# Nanobody substitutions against a TlpA family protein disulfide reductase

Target, a TlpA family protein disulfide reductase from Saprospirales: MLYRLILSCFLVCFFLNADAKATSCTITVDSIPTFHHFDDMEFAFSLDNDTTYVINFWATWCKPCVEELPFFEKAYRAFENQPVKFIMVSLDFKKQIQSKLIPFLEKRPDMPETWVLLDQDGNSWIPKVDEVWDGAIPVTLFYKGDKRVFVGESFDDYEQLQSIIQSFF

Starting nanobody (VHH), numbered sequentially along the chain: QVQLVESGGGLVQAGGSLRLSCAASGSTISSYLIGWYRQAPGKQRDFLAVIIRSGQTIYADSVKGRFTISRDNAKNTAYLQMNSLKVEDTAVYYCAAHEPGNSPEVYWGQGTQVTVSS

The two are predicted to dock like this:
Amino acid sequence: MLYRLILSCFLVCFFLNADAKATSCTITVDSIPTFHHFDDMEFAFSLDNDTTYVINFWATWCKPCVEELPFFEKAYRAFENQPVKFIMVSLDFKKQIQSKLIPFLEKRPDMPETWVLLDQDGNSWIPKVDEVWDGAIPVTLFYKGDKRVFVGESFDDYEQLQSIIQSFF
Amino acid sequence: QVQLVESGGGLVQAGGSLRLSCAASGSTISSYLIGWYRQAPGKQRDFLAVIIRSGQTIYADSVKGRFTISRDNAKNTAYLQMNSLKVEDTAVYYCAAHEPGNSPEVYWGQGTQVTVSS
Repeated sequence: MLYRLILSCFLVCFFLNADAKATSCTITVDSIPTFHHFDDMEFAFSLDNDTTYVINFWATWCKPCVEELPFFEKAYRAFENQPVKFIMVSLDFKKQIQSKLIPFLEKRPDMPETWVLLDQDGNSWIPKVDEVWDGAIPVTLFYKGDKRVFVGESFDDYEQLQSIIQSFF
Repeated sequence: QVQLVESGGGLVQAGGSLRLSCAASGSTISSYLIGWYRQAPGKQRDFLAVIIRSGQTIYADSVKGRFTISRDNAKNTAYLQMNSLKVEDTAVYYCAAHEPGNSPEVYWGQGTQVTVSS
């Protein structure tokens, strides 16, 4: 059983060079962009181009965050051929990356790109995301150029999320 | 305040490789996030890659696996290794230094032309 799965994963990756998805059998700490200071990720919050950025703040210990993730996974696939970039910023603690976050992500192949933010000085960086944000999660920032929408609560359904993304087109 | 000068652009055949350099002066490159961007005629400037202060790298999806950003602190220089070049990679390439902090600034180089011929 395990021998066949390993060979199939290797053979699929070898024969299907363009299908990097088959090579994601294991997630490592080194494969997740990890930021000890918000200032190091801040460049991604003000890119000036035709892409709509969807930046979600969440954690594995946040029940409403986890409950809405299927909407982001569906949106990630639905918009994959459009200029929409998802960044899922985990606020999981440093001790939880290996024990909680990585196993959680390994079970979710449709999860958009995940970044980890370890900056404990939330009073400094939270207002840089949006001045009305008090630090509660989940929240989602949508932006394209100078146009911004900040949602300080979880989504009720996929259609709500989809409608906001589509408003940037 | 940092000044950036790009070099290494030129004409290359599709499938070929080029290495761009971004030489910094006036400040230590390791104090900045160093990014590479490109702009094709009539298009907006696209993000390609960044190397943050810790040395971690982030890539745009369009160049993952083909482009590699690196930094040599002793030479105060950043690099963009571009492999498996395609005609659609034709653009002016810019390096940028992102100053972190409460009032972040971005310092741009003059750009270097890369032309990929079929």

All structures and binding effects described here were computed, and none was measured.

Candidate 1. E99K reversed the charge of a CDR3 residue that had no lasting contact with the target. The substitution was expected to enhance affinity, and the candidate became the baseline. K99 made no lasting contact either. The gain may have been electrostatic, since CDR3 lay near an acidic helical stretch of the target that includes D39, D40 and E42.

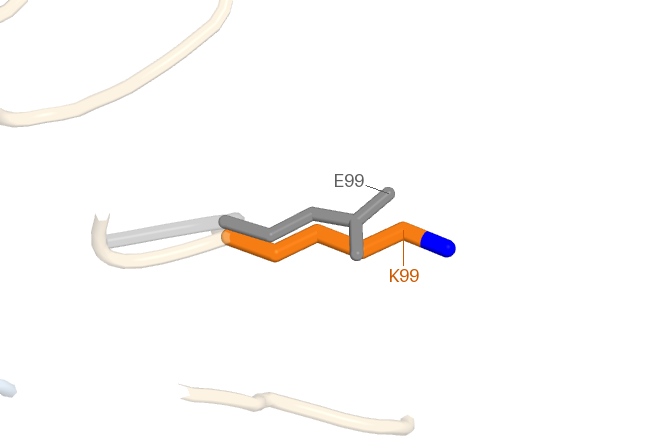
E99K, with no target residue near enough to draw; close-ups show the old side chain in gray, the new one in orange and target residues in blue. The close-ups each come from a single predicted structure, whose polar contacts are dashed; a bond that most other predictions lack is treated as absent in the text.

Candidate 2. P104R replaced a CDR3 proline that only grazed the target's E42. This candidate was predicted to bind better and took over as the baseline, now carrying K99 and R104. The arginine found no steady partner, but the neighboring binder residue S103 came to rest against E42. Removing the proline may have let the loop settle differently, and a further positive charge probably suited the acidic surface.

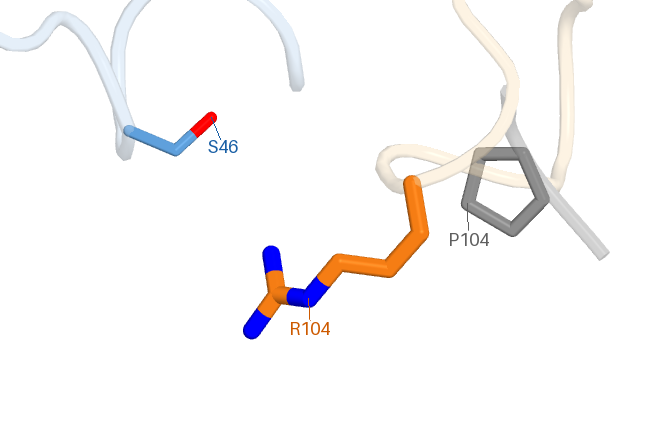
P104R beside target S46, with the old binder laid onto the new pose.

Candidate 3. L33D and S103G were made together. In CDR1, L33 had packed against the target's D40 and F43, while S103 in CDR3 lay against E42. The pair was computed to be strongly unfavorable and was dropped. No reliable binding pose emerged. An aspartate at 33 would trade nonpolar contact with F43 for a negative charge beside D40, a likely liability, although the glycine may also have contributed.

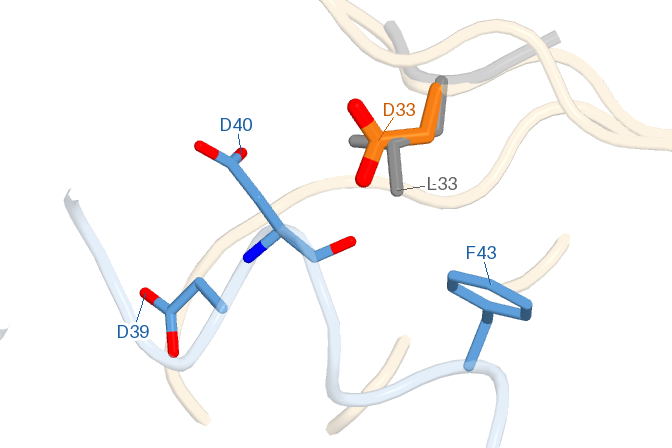
L33D with target D39, D40 and F43.

Candidate 4. I52Y and R53N changed adjacent CDR2 residues. I52 had rested on the target's F35 and D40, and R53 had formed a salt bridge with D40. Predicted binding was far worse, so the baseline stood. The complex could not be modelled with confidence. Tyrosine may have been too large for the space at 52, and asparagine could not supply the arginine's charge, but this candidate did not separate the two effects.

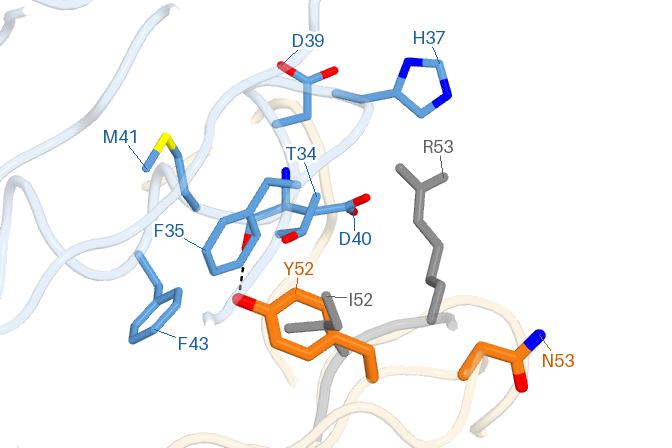
I52Y and R53N with target T34, F35, H37, D39, D40, M41 and F43.

Candidate 5. I52E put an acidic side chain in place of the isoleucine that touched the target's F35 and D40. On its own, this substitution was expected to reduce affinity sharply, and it was not kept. The binder's placement became uncertain. A carboxylate is a poor partner for a phenylalanine ring and would repel D40, which suggests that the position needed a nonpolar residue.

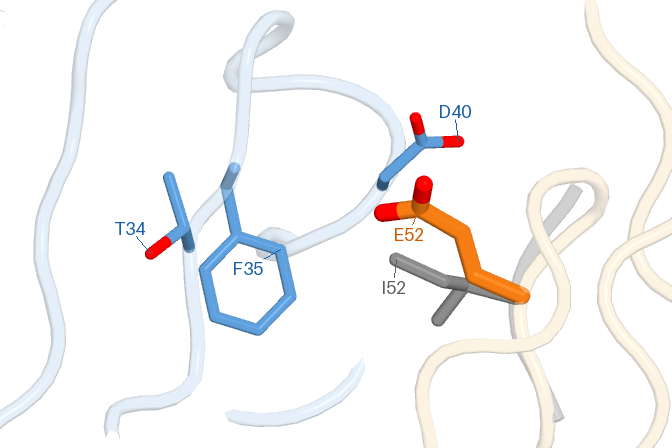
I52E with target T34, F35 and D40, the variant laid onto the earlier design's pose.

Candidate 6. G101R added a long, basic side chain to CDR3, where glycine had made only slight contact with the target's D39 and K128. The candidate was predicted to bind much worse and was set aside. R101 did form a salt bridge with D39, so the new contact did not explain the result. The loop may have depended on glycine's small size or backbone freedom more than it could profit from a charge pair.

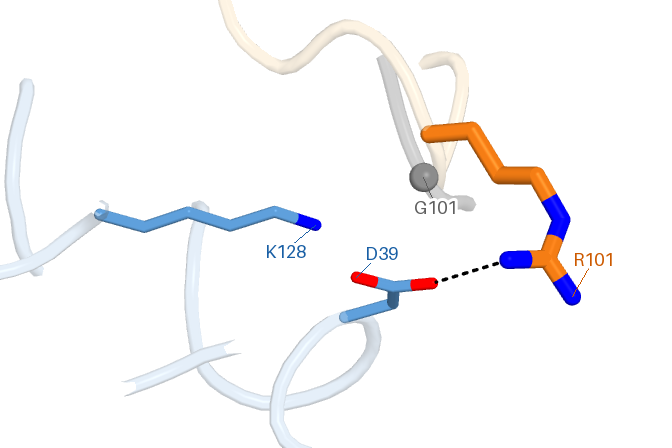
G101R with target D39 and K128.

Candidate 7. P100H exchanged a CDR3 proline that lightly brushed the target's D39. The computed effect was highly unfavorable, and the proline stayed. H100 just reached D40, and the binder's framework residue Y37 gained contact with target L47. These contacts gave no clear reason for the loss, though the larger, polar ring may have fitted the loop poorly.

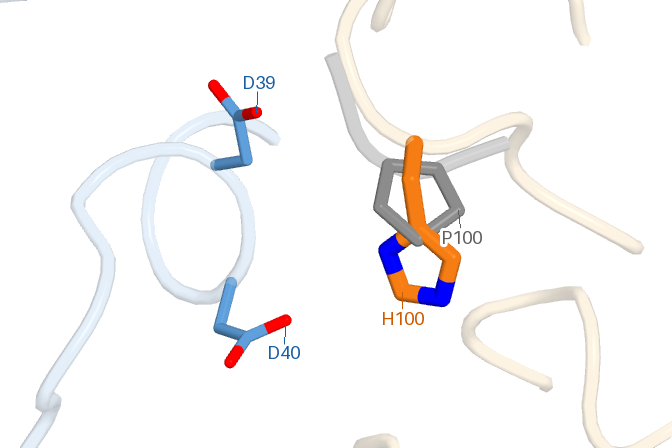
P100H with target D39 and D40.

Candidate 8. Q56F and I58L altered two CDR2 residues. Q56 had lain against the target's loop residues P33 and T34, hydrogen bonding to the T34 backbone. I58 had nestled among target P33, F35, F43 and W115. Together the substitutions were expected to reduce affinity greatly, and neither was retained. The model gave no trustworthy pose. Phenylalanine could not make the glutamine's hydrogen bond, and leucine's different branching may have matched the aromatic cluster badly; either could have been responsible.

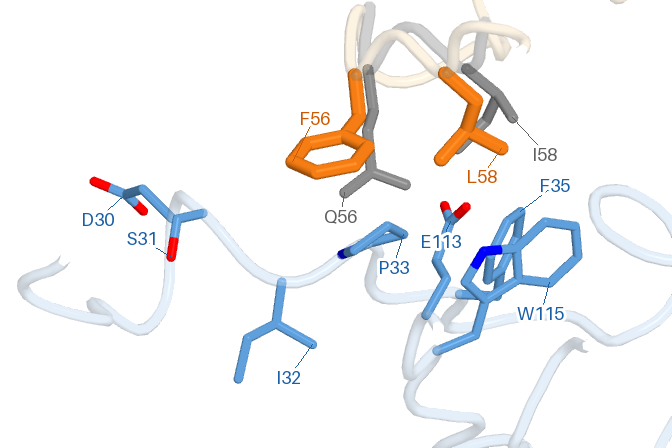
Q56F and I58L with target D30, S31, I32, P33, F35, E113 and W115.

Candidate 9. P100V placed a small, branched side chain where proline had been in marginal contact with the target's D39. Predicted binding was essentially unchanged, and the baseline kept P100. Valine touched D39 just as lightly. Taken with the histidine result, this suggested that a compact, nonpolar residue mattered more here than the proline ring itself.

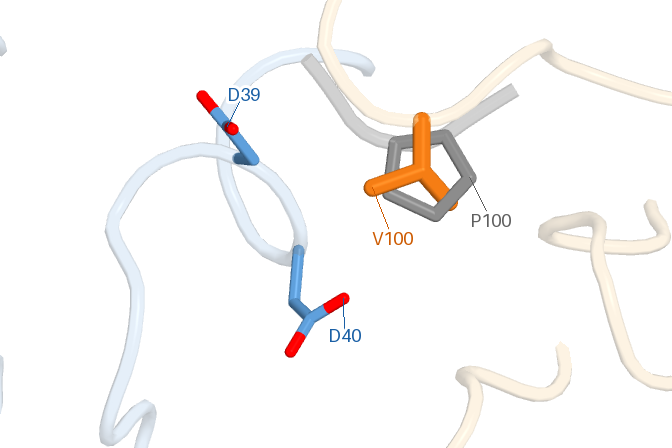
P100V with target D39 and D40.

Candidate 10. G101V replaced the CDR3 glycine at the fringe of the target's D39 and K128. The substitution was computed to be unfavorable and was not carried forward. V101 grazed D39, E42 and K128, and nearby contacts rearranged. Binder S103 left E42 and hydrogen bonded to the backbone of target D39 and F43, while binder R104 settled against E42. As with arginine, new polar contacts brought no net benefit, consistent with a loop that was best accommodated with glycine at 101.

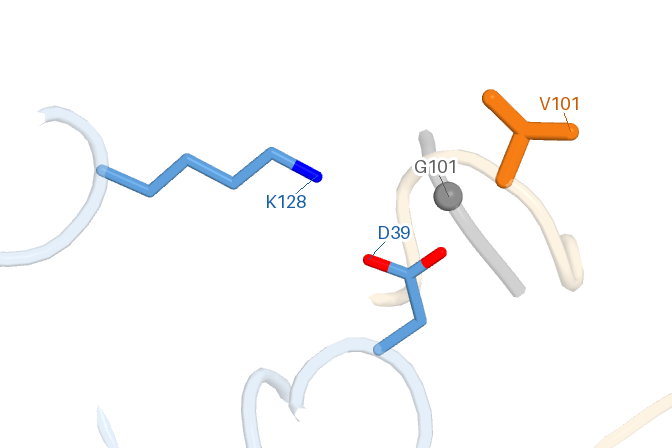
G101V with target D39 and K128.

Candidate 11. G101D and R104L were combined in CDR3. The glycine had been in faint contact with the target's D39 and K128, and the arginine had no stable partner. A large reduction in affinity was expected, and the baseline was left as it was. No dependable pose was found. The pair removed the glycine and also made the loop more negative near the target's acidic helix, so shape and charge may both have played a part.

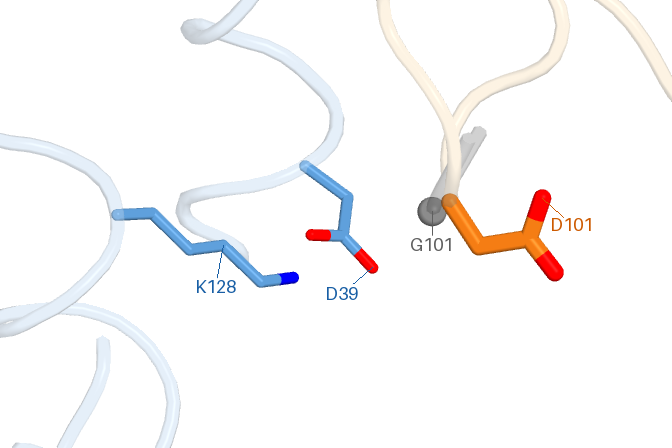
G101D with target D39 and K128.

Candidate 12. Q56Y in CDR2 was paired with S103I in CDR3. Q56 had contacted the target's P33 and T34, including the T34 backbone hydrogen bond, and S103 had leaned on E42. This candidate was predicted to bind far worse and went no further. Y56 kept the P33 contact but lost T34, hydrogen bonding to the backbone of target I32 instead. I103 touched both E42 and S46. The displaced hydrogen bond or the added bulk at 103 could have caused the loss.

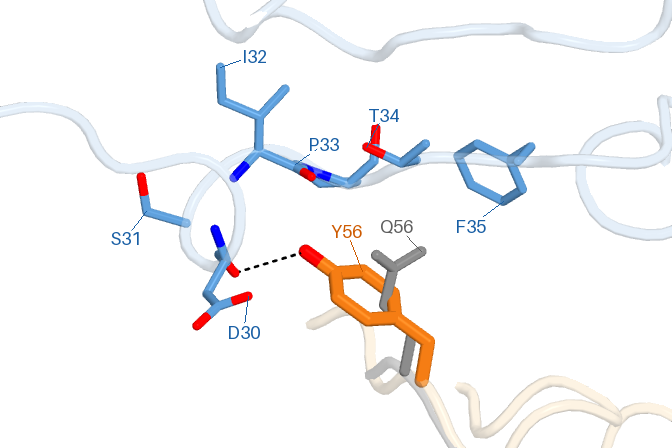
Q56Y with target D30, S31, I32, P33, T34 and F35.

Candidate 13. K99R swapped one basic residue for another at a CDR3 position with no persistent target contact. The change was computed to be about neutral, so K99 remained. Arginine likewise found no partner. The similar results fitted the idea that position 99 acted through its charge, with side-chain shape mattering little.

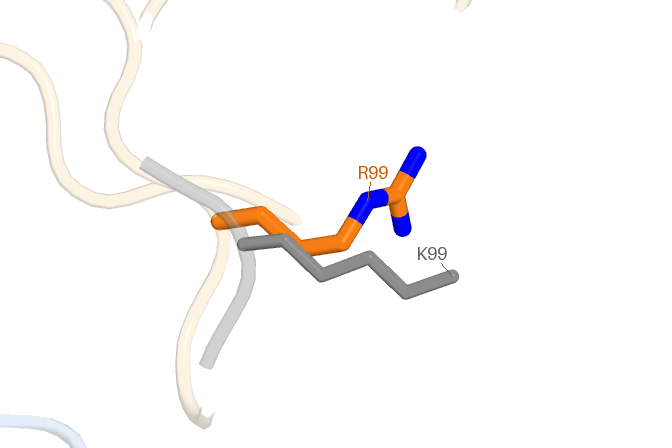
K99R, with no target residue close enough to be drawn.

Candidate 14. T57P and S103A were introduced together. T57 in CDR2 had no regular contact with the target, whereas S103 in CDR3 packed against the target's E42. The combination was expected to enhance affinity and became the baseline, joining K99 and R104. P57 made no steady contact, and A103 still lay on E42, so the contacts did not account for the gain. Proline may have stiffened the backbone between the binder's contact residues Q56 and I58, or alanine may have suited the E42 contact better. Neither was tested alone.

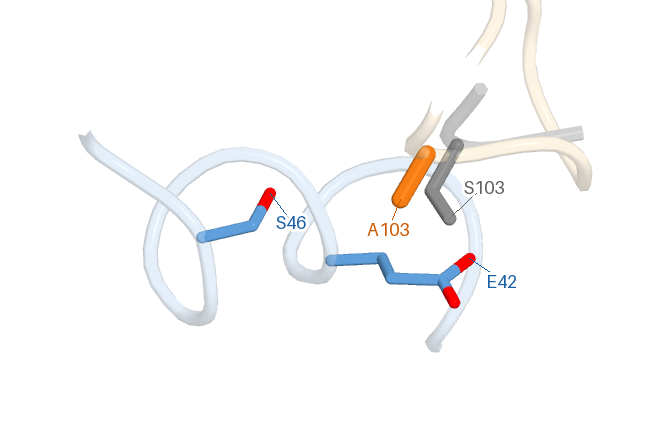
S103A with target E42 and S46.

Candidate 15. R53N, this time by itself, replaced the CDR2 arginine that formed a salt bridge with the target's D40. The candidate was predicted to bind worse, and R53 was retained. The shorter, neutral asparagine had no lasting target contact, making the lost salt bridge the likely cause. The penalty was smaller than in candidate 4, hinting that I52Y had added to that loss, although the baselines differed.

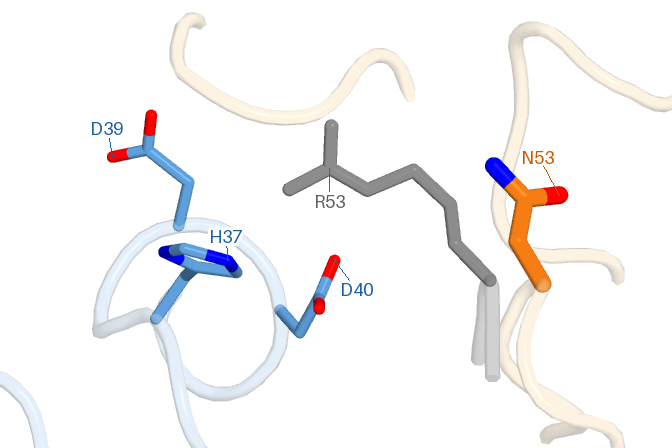
R53N with target H37, D39 and D40.

Candidate 16. V50Q and Y59W changed residues at either end of CDR2. V50 had packed on the target's F43, while Y59 had no consistent contact. The result was computed to be very unfavorable, and both substitutions were discarded. The binder could not be placed with confidence. A longer, polar glutamine probably suited the F43 ring less well than valine, but an effect of the tryptophan could not be excluded.

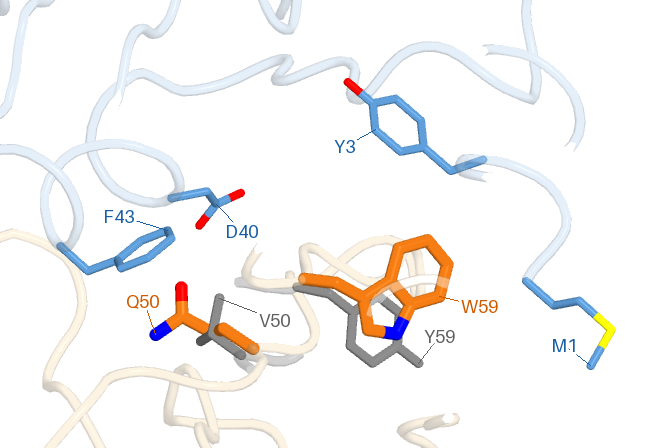
V50Q and Y59W with target M1, Y3, D40 and F43.

Candidate 17. I52L in CDR2 accompanied A103I in CDR3. I52 had touched the target's F35 and D40, and A103 had touched E42. The pair was expected to reduce affinity, leaving the baseline unchanged. L52 held on to F35 but lost D40, I103 reached S46 as well as E42, and binder P100 packed against target D39. Leucine may have filled its site less well, or isoleucine may have crowded position 103, as it also may have in candidate 12.

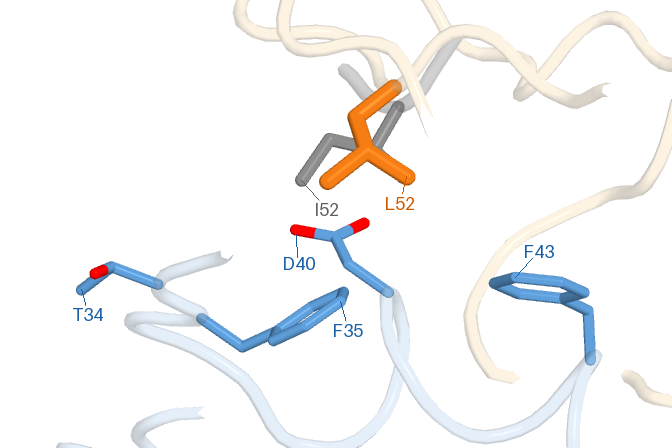
I52L with target T34, F35, D40 and F43.

The best design overall was candidate 14, carrying T57P, E99K, S103A and P104R. It was predicted to bind far better than the starting nanobody, with a confidently modelled interface.

Final sequence: QVQLVESGGGLVQAGGSLRLSCAASGSTISSYLIGWYRQAPGKQRDFLAVIIRSGQPIYADSVKGRFTISRDNAKNTAYLQMNSLKVEDTAVYYCAAHKPGNAREVYWGQGTQVTVSS

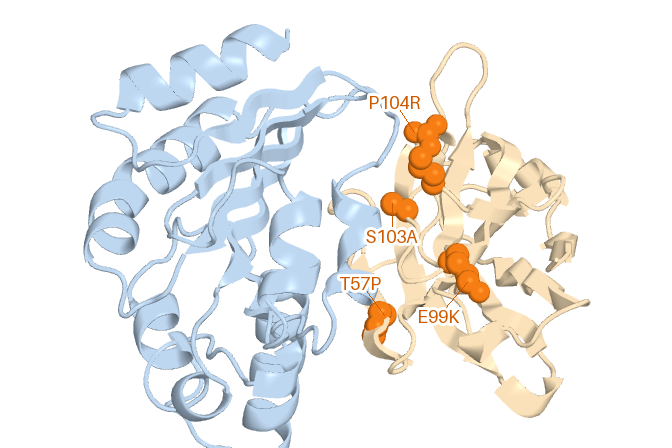
The whole final complex, with the target in pale blue, the binder in pale orange and the side chains that differ from the start as orange spheres.

The predictions favored keeping a nonpolar core against the target's aromatic patch. Binder L33, F47, V50 and H98 surrounded target F43, I52 covered F35, and I58 met P33, F35, F43 and W115. Aliphatic side chains of the original shape were preferred at 33, 50, 52 and 58, although only I52E tested one of these positions alone. Around the core, the models favored arginine at 53 for the salt bridge to target D40 and glutamine at 56 for the hydrogen bond to the T34 backbone.

Several other framework contacts were never varied. Binder Y37 and F47 lay on target L47, and Q44 touched N49 and hydrogen bonded to the D50 backbone. Binder D61 and K64 formed salt bridges with target K85 and E113, respectively, each also lying near a like charge.

In CDR3, the predictions favored basic residues at 99 and 104 even without direct partners, proline or valine at 100, and glycine at 101. A small residue at 103 and proline at 57 in CDR2 were favored as a pair. The models argued against acidic side chains facing the target's D39 and D40, polar replacements in the core, aromatic residues at 56 and added bulk at 101 or 103, though several of these were seen only in combination. Extra contacts, even a salt bridge, were no guarantee of better predicted binding.